The target is a Myb/SANT-like domain-containing protein from Lamiales.

Target sequence: MMRSSTARNKTKSTRRSWSYEEELVLVSALKELVVRGWKSDKGFMIGYQNFLEQLMIQAIPGTDIRAEPDINSKVHVWKKHHSSLATMLTRSGFGWNDTSNTIIVDDDQVWDNYVKTDINARTMRYKSWPLYNDWCEVFGKD

Starting binder sequence: SEEEEEEREQQELHSYHNKILRLIRSVGGPEEERASIREIVEELQSSPNPKIQRLLKAALRLMEVLFNLRQAEQ

This is the structural model for those sequences.
């Protein structure tokens, strides 16, 4: 059952929901930008969101996804999630389950201590993150 | 129940995630990968799950777009 939305937060109430095929197309297009050298240590080339929008339109005819605000917002959220997961996985007491794409936390104290330092993470403990490895290719620096 | 069906469909989508990524990565790839790619497409085409069918269609269109972009760059 989906919770009814409330008008507590304008950005949340107007945020577009992305389907899995839309997310897959976006993450794959971002990987293409990395391969093509559109990414430096300072970020993606100016105009990259417009390129992604054109790819989305071609891959999903009739899509209403636009560079602003949809792609820009989605990439921002993905960067935040990737940053939190990557940081957790560098710390003692965290692991990764490759089958379920979930974080493994040794105990509640480890979790509670981490969330004090990263408020974005407080809702991430029990969720699946099937795109995490893809995000590492796009946002992570080995 | 509807919730159980949604969870089952979500799990199925995740199980095919890596196969779909292999399809997209195969654009311009070596000949020996083509037989394996054909098997993946056939498997996904046979799925009765409408979410898998939409995902496959989007992946195939994206592969065509990437192929055309790379041909134009020659």
């Amino acid at each position: 059952m989906m919770r009814s939305s409330t008008a507590r937060n304008k950005t949340k109430s107007t945020r577009r929901s992305w389907s899995y095929e839309e997310e897959l197309v976006l993450v794959s297009a971002l990987k293409e930008l990395v391969v093509r050298g559109w990414k430096s240590d300072k970020g993606f080339m100016i105009g990259y969101q417009n390129f992604l929008e054109q790819l989305m339109i071609q891959a999903i005819p009739g899509t209403d996804i636009r560079a602003e605000p949809d792609i820009n917002s989605k990439v921002h959220v993905w960067k935040k999630h990737h940053s939190s997961l990557a940081t957790m996985l560098t710390r003692s007491g965290f692991g990764w389950n490759d089958t379920s794409n979930t974080i493994i936390v040794d105990d509640d104290q480890v979790w509670d201590n981490y969330v004090k330092t990263d408020i974005n993470a407080r809702t991430m403990r029990y969720k699946s993150w099937p795109l995490y490895n893809d995000w590492c290719e796009v946002f992570g620096k080995d | 129940s509807e919730e159980e069906e949604e969870e089952r469909e979500q799990q199925e989508l995740h199980s095919y995630h890596n196969k779909i990524l292999r399809l997209i990565r195969s654009v311009g790839g070596p000949e020996e990968e083509r037989a394996s790619i054909r098997e993946i497409v056939e498997e996904l085409q046979s799925s009765p799950n409408p979410k898998i069918q939409r995902l496959l269609k989007a992946a195939l269109r994206l592969m065509e777009v990437l192929f055309n972009l790379r041909q134009a760059e020659q």

All structures and changes in binding described here are a computational model's predictions, not measurements.

Step 1 makes the substitution L62E in the binder's third helix and gives a large predicted loss. The leucine rests against the target's V25, whereas with glutamate the model finds no convincing bound arrangement. The likely cost is that of putting a charge against a hydrophobic surface, where nothing replaces the water it gives up.

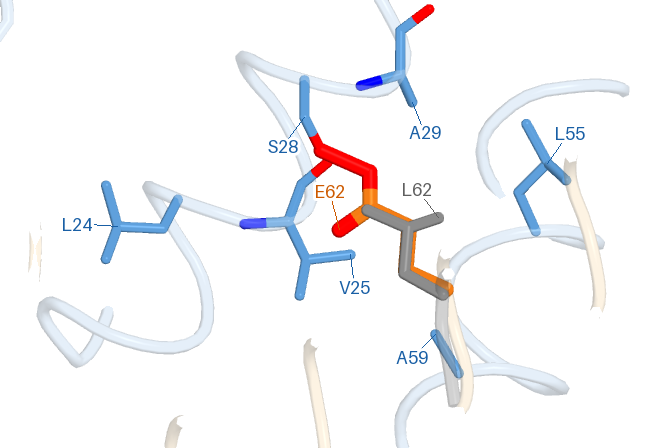
Binder substitution L62E near target V25, S28 and L55, with the old side chain gray, the new one orange and target residues blue. Here and below, any dashes link polar atoms that lie close in one sampled model; the description keeps to bonds found in a majority of the models.

Step 2 tries L62K, and the predicted loss is again large. Lysine also yields no reliable complex. Since both signs of charge fare badly, the surface around target V25 seems to need a nonpolar partner.

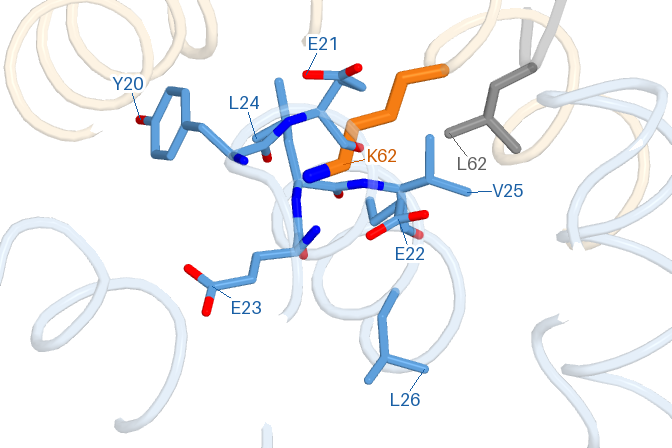
Binder substitution L62K, laid onto the earlier design's pose, with target residues Y20 through L26.

In step 3, R61G produces a predicted gain and becomes the incumbent. The arginine lay against target A59 and P61, while glycine only grazes A59. In exchange, binder A58 now meets target E21 and I60, and binder L62 reaches target L55. Removing a long side chain may let the third helix settle more snugly, outweighing the contact given up.

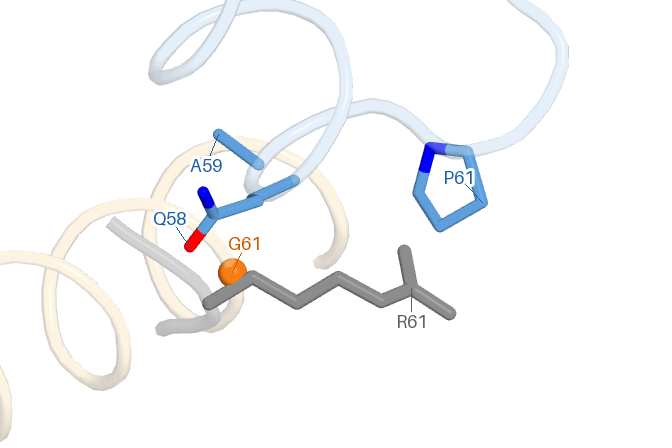
Binder substitution R61G beside target Q58, A59 and P61.

Step 4, A58V, leaves predicted binding essentially unchanged, so alanine stays. Valine touches the same target residues, E21 and I60, while binder I24 loses target S28 and binder L55 loses target L24. There appears to be room for a slightly larger side chain, but no net benefit.

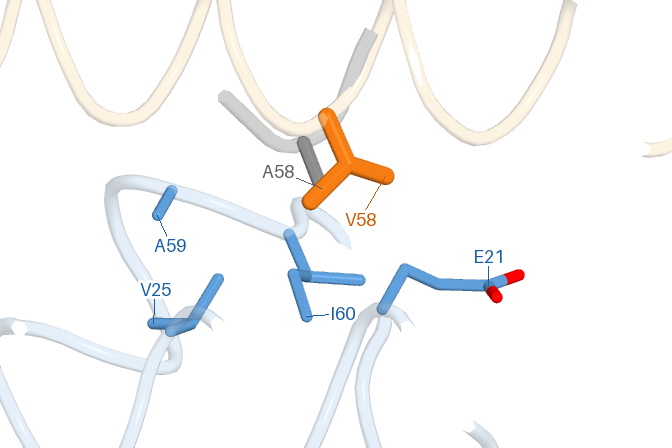
Binder substitution A58V among target E21, V25, A59 and I60.

Step 5 introduces L13D in the first helix, at a large predicted loss. Leucine leans on target Y20, but aspartate finds no lasting partner. Binder H14 also loses Y20, and binder V65 loses target A59. A short, charged side chain is probably a poor cover for the tyrosine's aromatic ring.

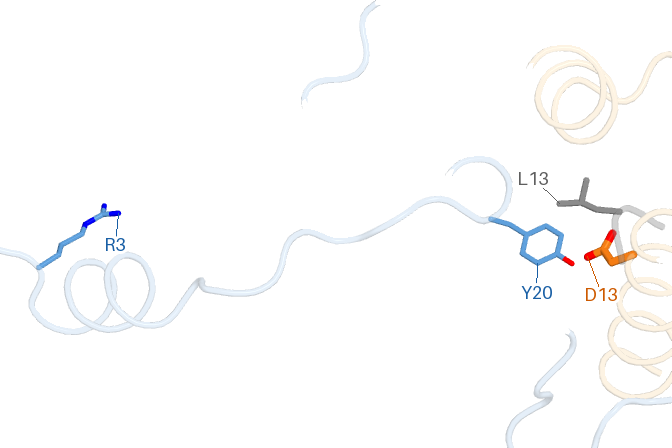
Binder substitution L13D with target R3 and Y20.

With L66R, step 6 brings a large predicted loss. The leucine sits against target E32, so arginine might seem to offer a salt bridge, yet no dependable complex emerges. A glutamate has nonpolar carbons as well as a charged tip, and leucine may suit that part of it better than a long, charged side chain does.

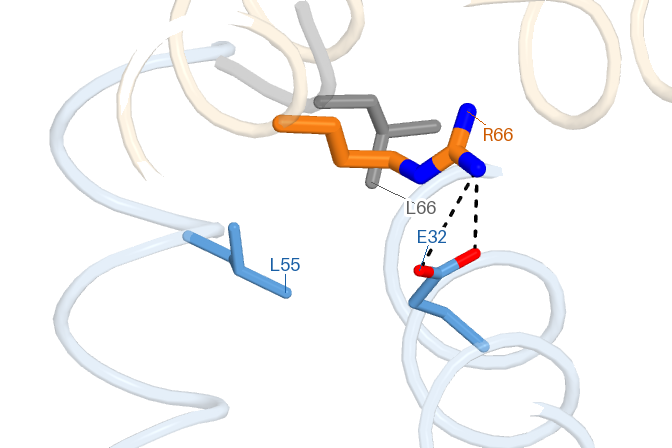
Binder substitution L66R with target E32 and L55.

Step 7 combines E42A, G61R and R70Y for a predicted loss. Binder position 42, in the second helix, has no stable target contact in either form. Y70 replaces the arginine's salt bridge to target E32 with a hydrogen bond. The restored R61 regains target A59 and P61, but binder A58 loses target E21 and I60, and V65 loses target A59. This largely reverses step 3, which makes R61 a plausible cause, though the three substitutions are not separated.

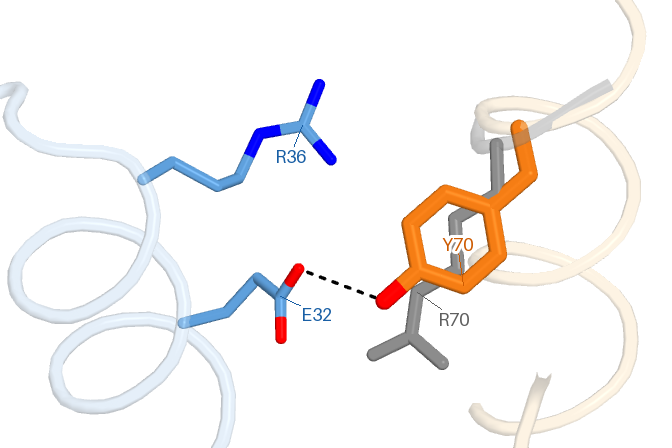
Binder substitution R70Y beside target E32 and R36.

Step 8 makes L21F, A58S, L66F and E73D together, and the result is a large predicted loss. Binder L21 only brushed the target, whereas F21 lies against its L24, V27 and D134. F66 adds target A29 to its E32 contact, and D73 keeps the salt bridge to target R36. S58 forms a hydrogen bond to target E21 but gives up I60. Binder L62 shifts from target L55 to A59, which V65 loses. The new contacts may come at the expense of the third helix's fit, but no single substitution can be blamed.

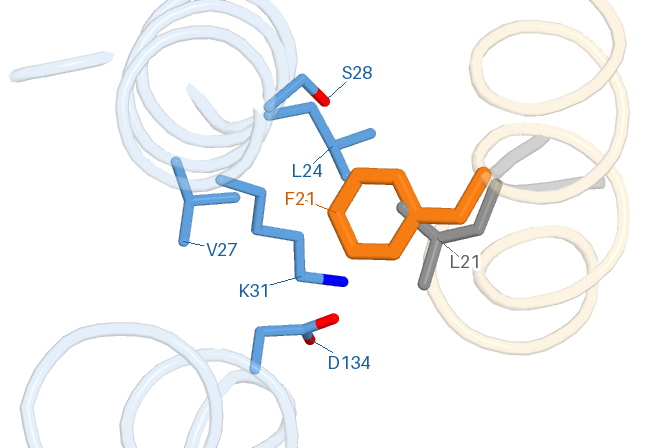
Binder substitution L21F among target L24, V27, S28, K31 and D134.

For step 9, I24M, A58G and V65A yield a large predicted loss. In the incumbent, I24 meets target L24 and S28, A58 meets target E21 and I60, and V65 meets target L55, Q58 and A59. The variant cannot be placed with confidence. Trimming two packing side chains while reshaping another plausibly removes too much of the complementary surface.

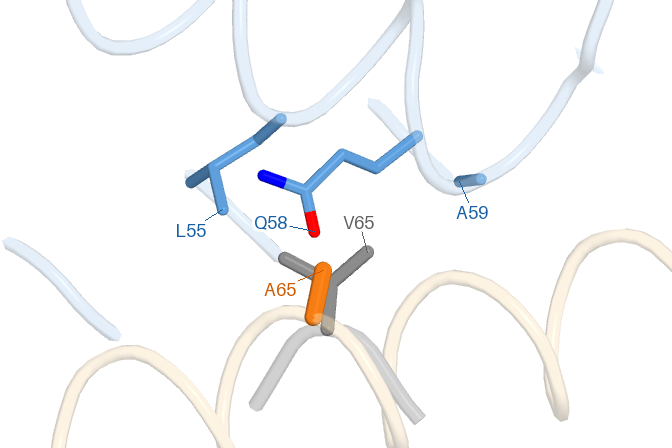
Binder substitution V65A facing target L55, Q58 and A59.

Step 10 tests L62A alone, with a large predicted loss. Leucine spans target V25 and L55, and with alanine there is no credible bound arrangement. Read alongside steps 1 and 2, this suggests that being nonpolar is not enough: the side chain must also fill the space.

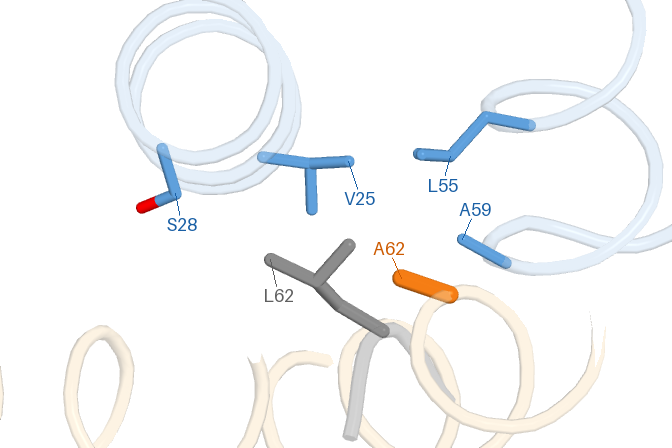
Binder substitution L62A among target V25, S28, L55 and A59.

In step 11, A58R, G61R and E64N give a large predicted loss. Binder E64 had no persistent target contact, but A58 and G61 lie close to the target stretch around A59 and I60. The model no longer settles on a complex. Crowding by the two arginines is a reasonable, though unproven, explanation.

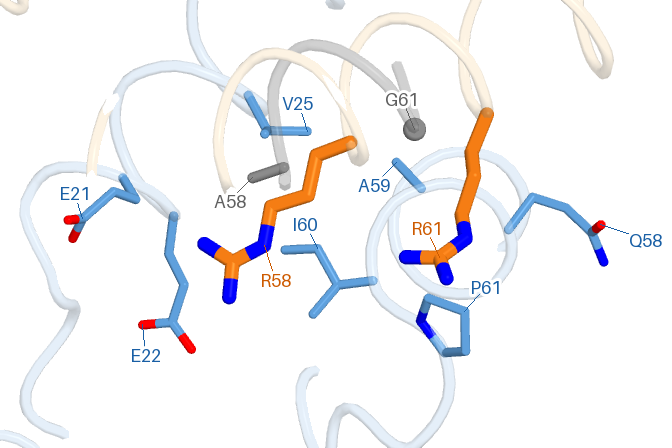
Binder substitutions A58R and G61R near target E21, Q58, A59, I60 and P61.

Step 12, R25E in the first helix, delivers a predicted gain and is carried forward. The arginine held its positive charge near target K31, which is also positive. Glutamate makes only glancing contact with K31, so the benefit probably comes from relieving repulsion rather than from forming a tight ion pair.

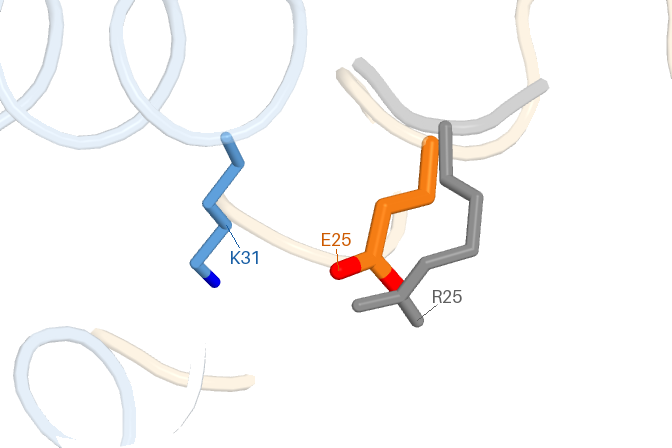
Binder substitution R25E beside target K31.

Step 13 brings together L13Y, I20W, L55H and L62W, leading to a large predicted loss. The original side chains contact target Y20, E21, L24, V25 and L55, and the variant has no trustworthy placement. Introducing rigid rings at all these sites may overfill the interface, although their separate effects are unknown.

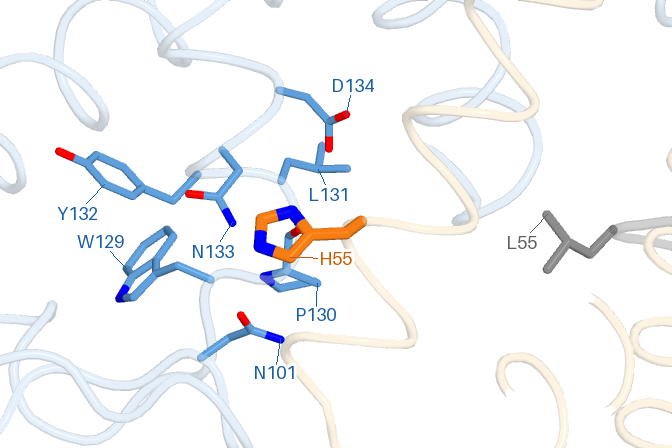
Binder substitution L55H, laid onto the earlier design's pose, with target N101 and W129 through D134.

Step 14 applies I20F, F67E and R70Y, and the predicted gain makes this design the incumbent. Isoleucine touched target L24, while F20 reaches both L24 and V25. Y70 gives up the salt bridge to target E32, instead lying against it and forming a hydrogen bond. Position 67 stays off the interface. Binder H17 picks up target L24 and L131, while H14 loses target P130, I24 loses target L24, and L55 loses target Y20. Broader hydrophobic coverage by F20 could contribute, but the credit belongs to the group. R70Y also appeared in step 7, a reminder that a group's outcome does not grade each member.

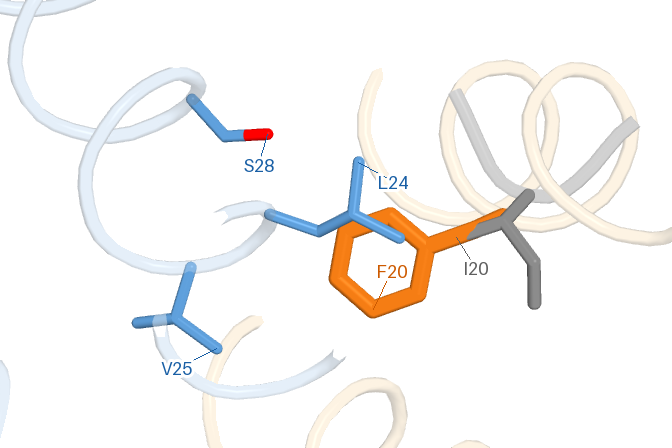
Binder substitution I20F against target L24, V25 and S28.

Step 15 follows with F20L, a predicted loss. Leucine keeps target L24 but not V25, and binder H17 loses target L24. Binder I24 and L55 recover their earlier contacts, and E25 forms a salt bridge with target K31, without making up the difference. This single substitution suggests that the larger aromatic side chain fills the site better, so F20 stays.

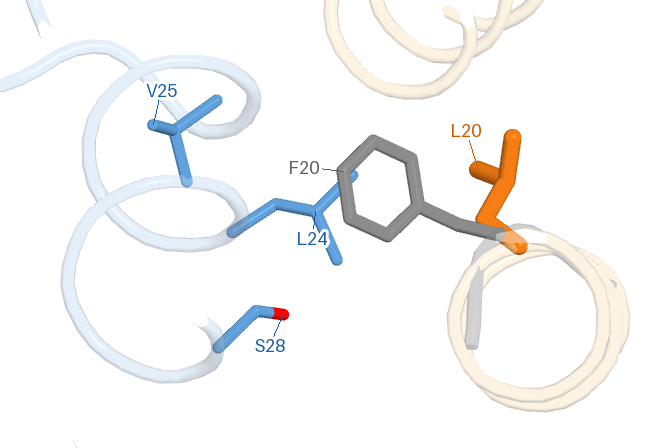
Binder substitution F20L against target L24, V25 and S28.

Step 16 makes L13V, L55A, L69M and E73D, which together give a predicted gain and are kept. V13 preserves the hydrophobic contact with target Y20, and position 55 moves from target E21 to Y20 as it shrinks. Where L69 only skimmed target R36 and F51, the longer, flexible methionine rests on both. D73 maintains the salt bridge to R36. Binder F20 trades target V25 for Y20 and H17 loses target L24, while H14 regains target P130 and I24 regains target L24. Better packing around target Y20 and F51 is a plausible reason, but no substitution is isolated.

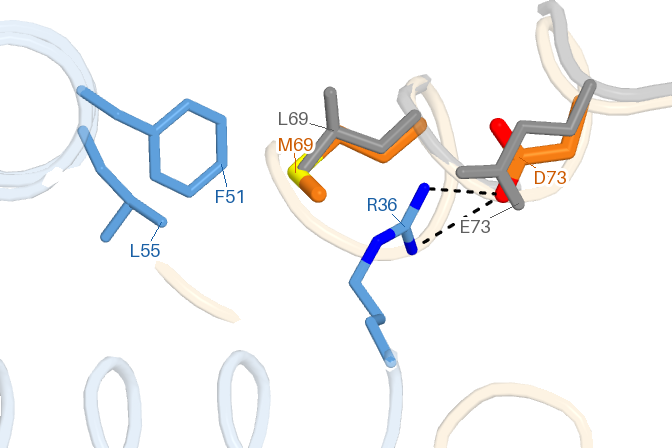
Binder substitutions L69M and E73D near target R36, F51 and L55.

The design from step 16 is the best overall, with a confidently modelled interface and a large predicted gain over the start. It carries L13V, I20F, R25E, L55A, R61G, F67E, L69M, R70Y and E73D.

Final binder sequence: SEEEEEEREQQEVHSYHNKFLRLIESVGGPEEERASIREIVEELQSSPNPKIQRALKAALGLMEVLENMYQADQ

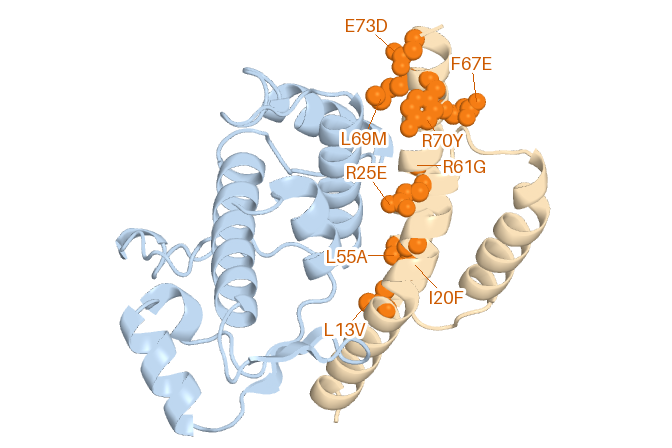
The whole final complex, with the target pale blue, the binder pale orange and side chains that differ from the start as orange spheres.

The predictions favor a binder whose first and third helices cover the target's hydrophobic surface with well-sized side chains. Binder position 62 is best as leucine against target V25 and L55, with V65 packing nearby and L66 against target E32. Target Y20 and L24 favor a nonpolar residue at binder position 13 and phenylalanine over leucine at 20, supported by H14, H17, I24 and A55. Small side chains suit binder positions 58 and 61, beside target A59 and I60, and M69 covers target F51.

Around this packing, the predictions favor glutamate at binder position 25, which pairs with target K31 in the final model. That model also has salt bridges from binder R54 to target E21 and from D73 to target R36, and hydrogen bonds from H17 to target Y20 and D134 and from Y70 to target E32, though none is tested alone. The changes to avoid are charge or truncation at binder position 62, aspartate at 13, arginine at 25, 61 or 66, and several bulky additions to the interface at once.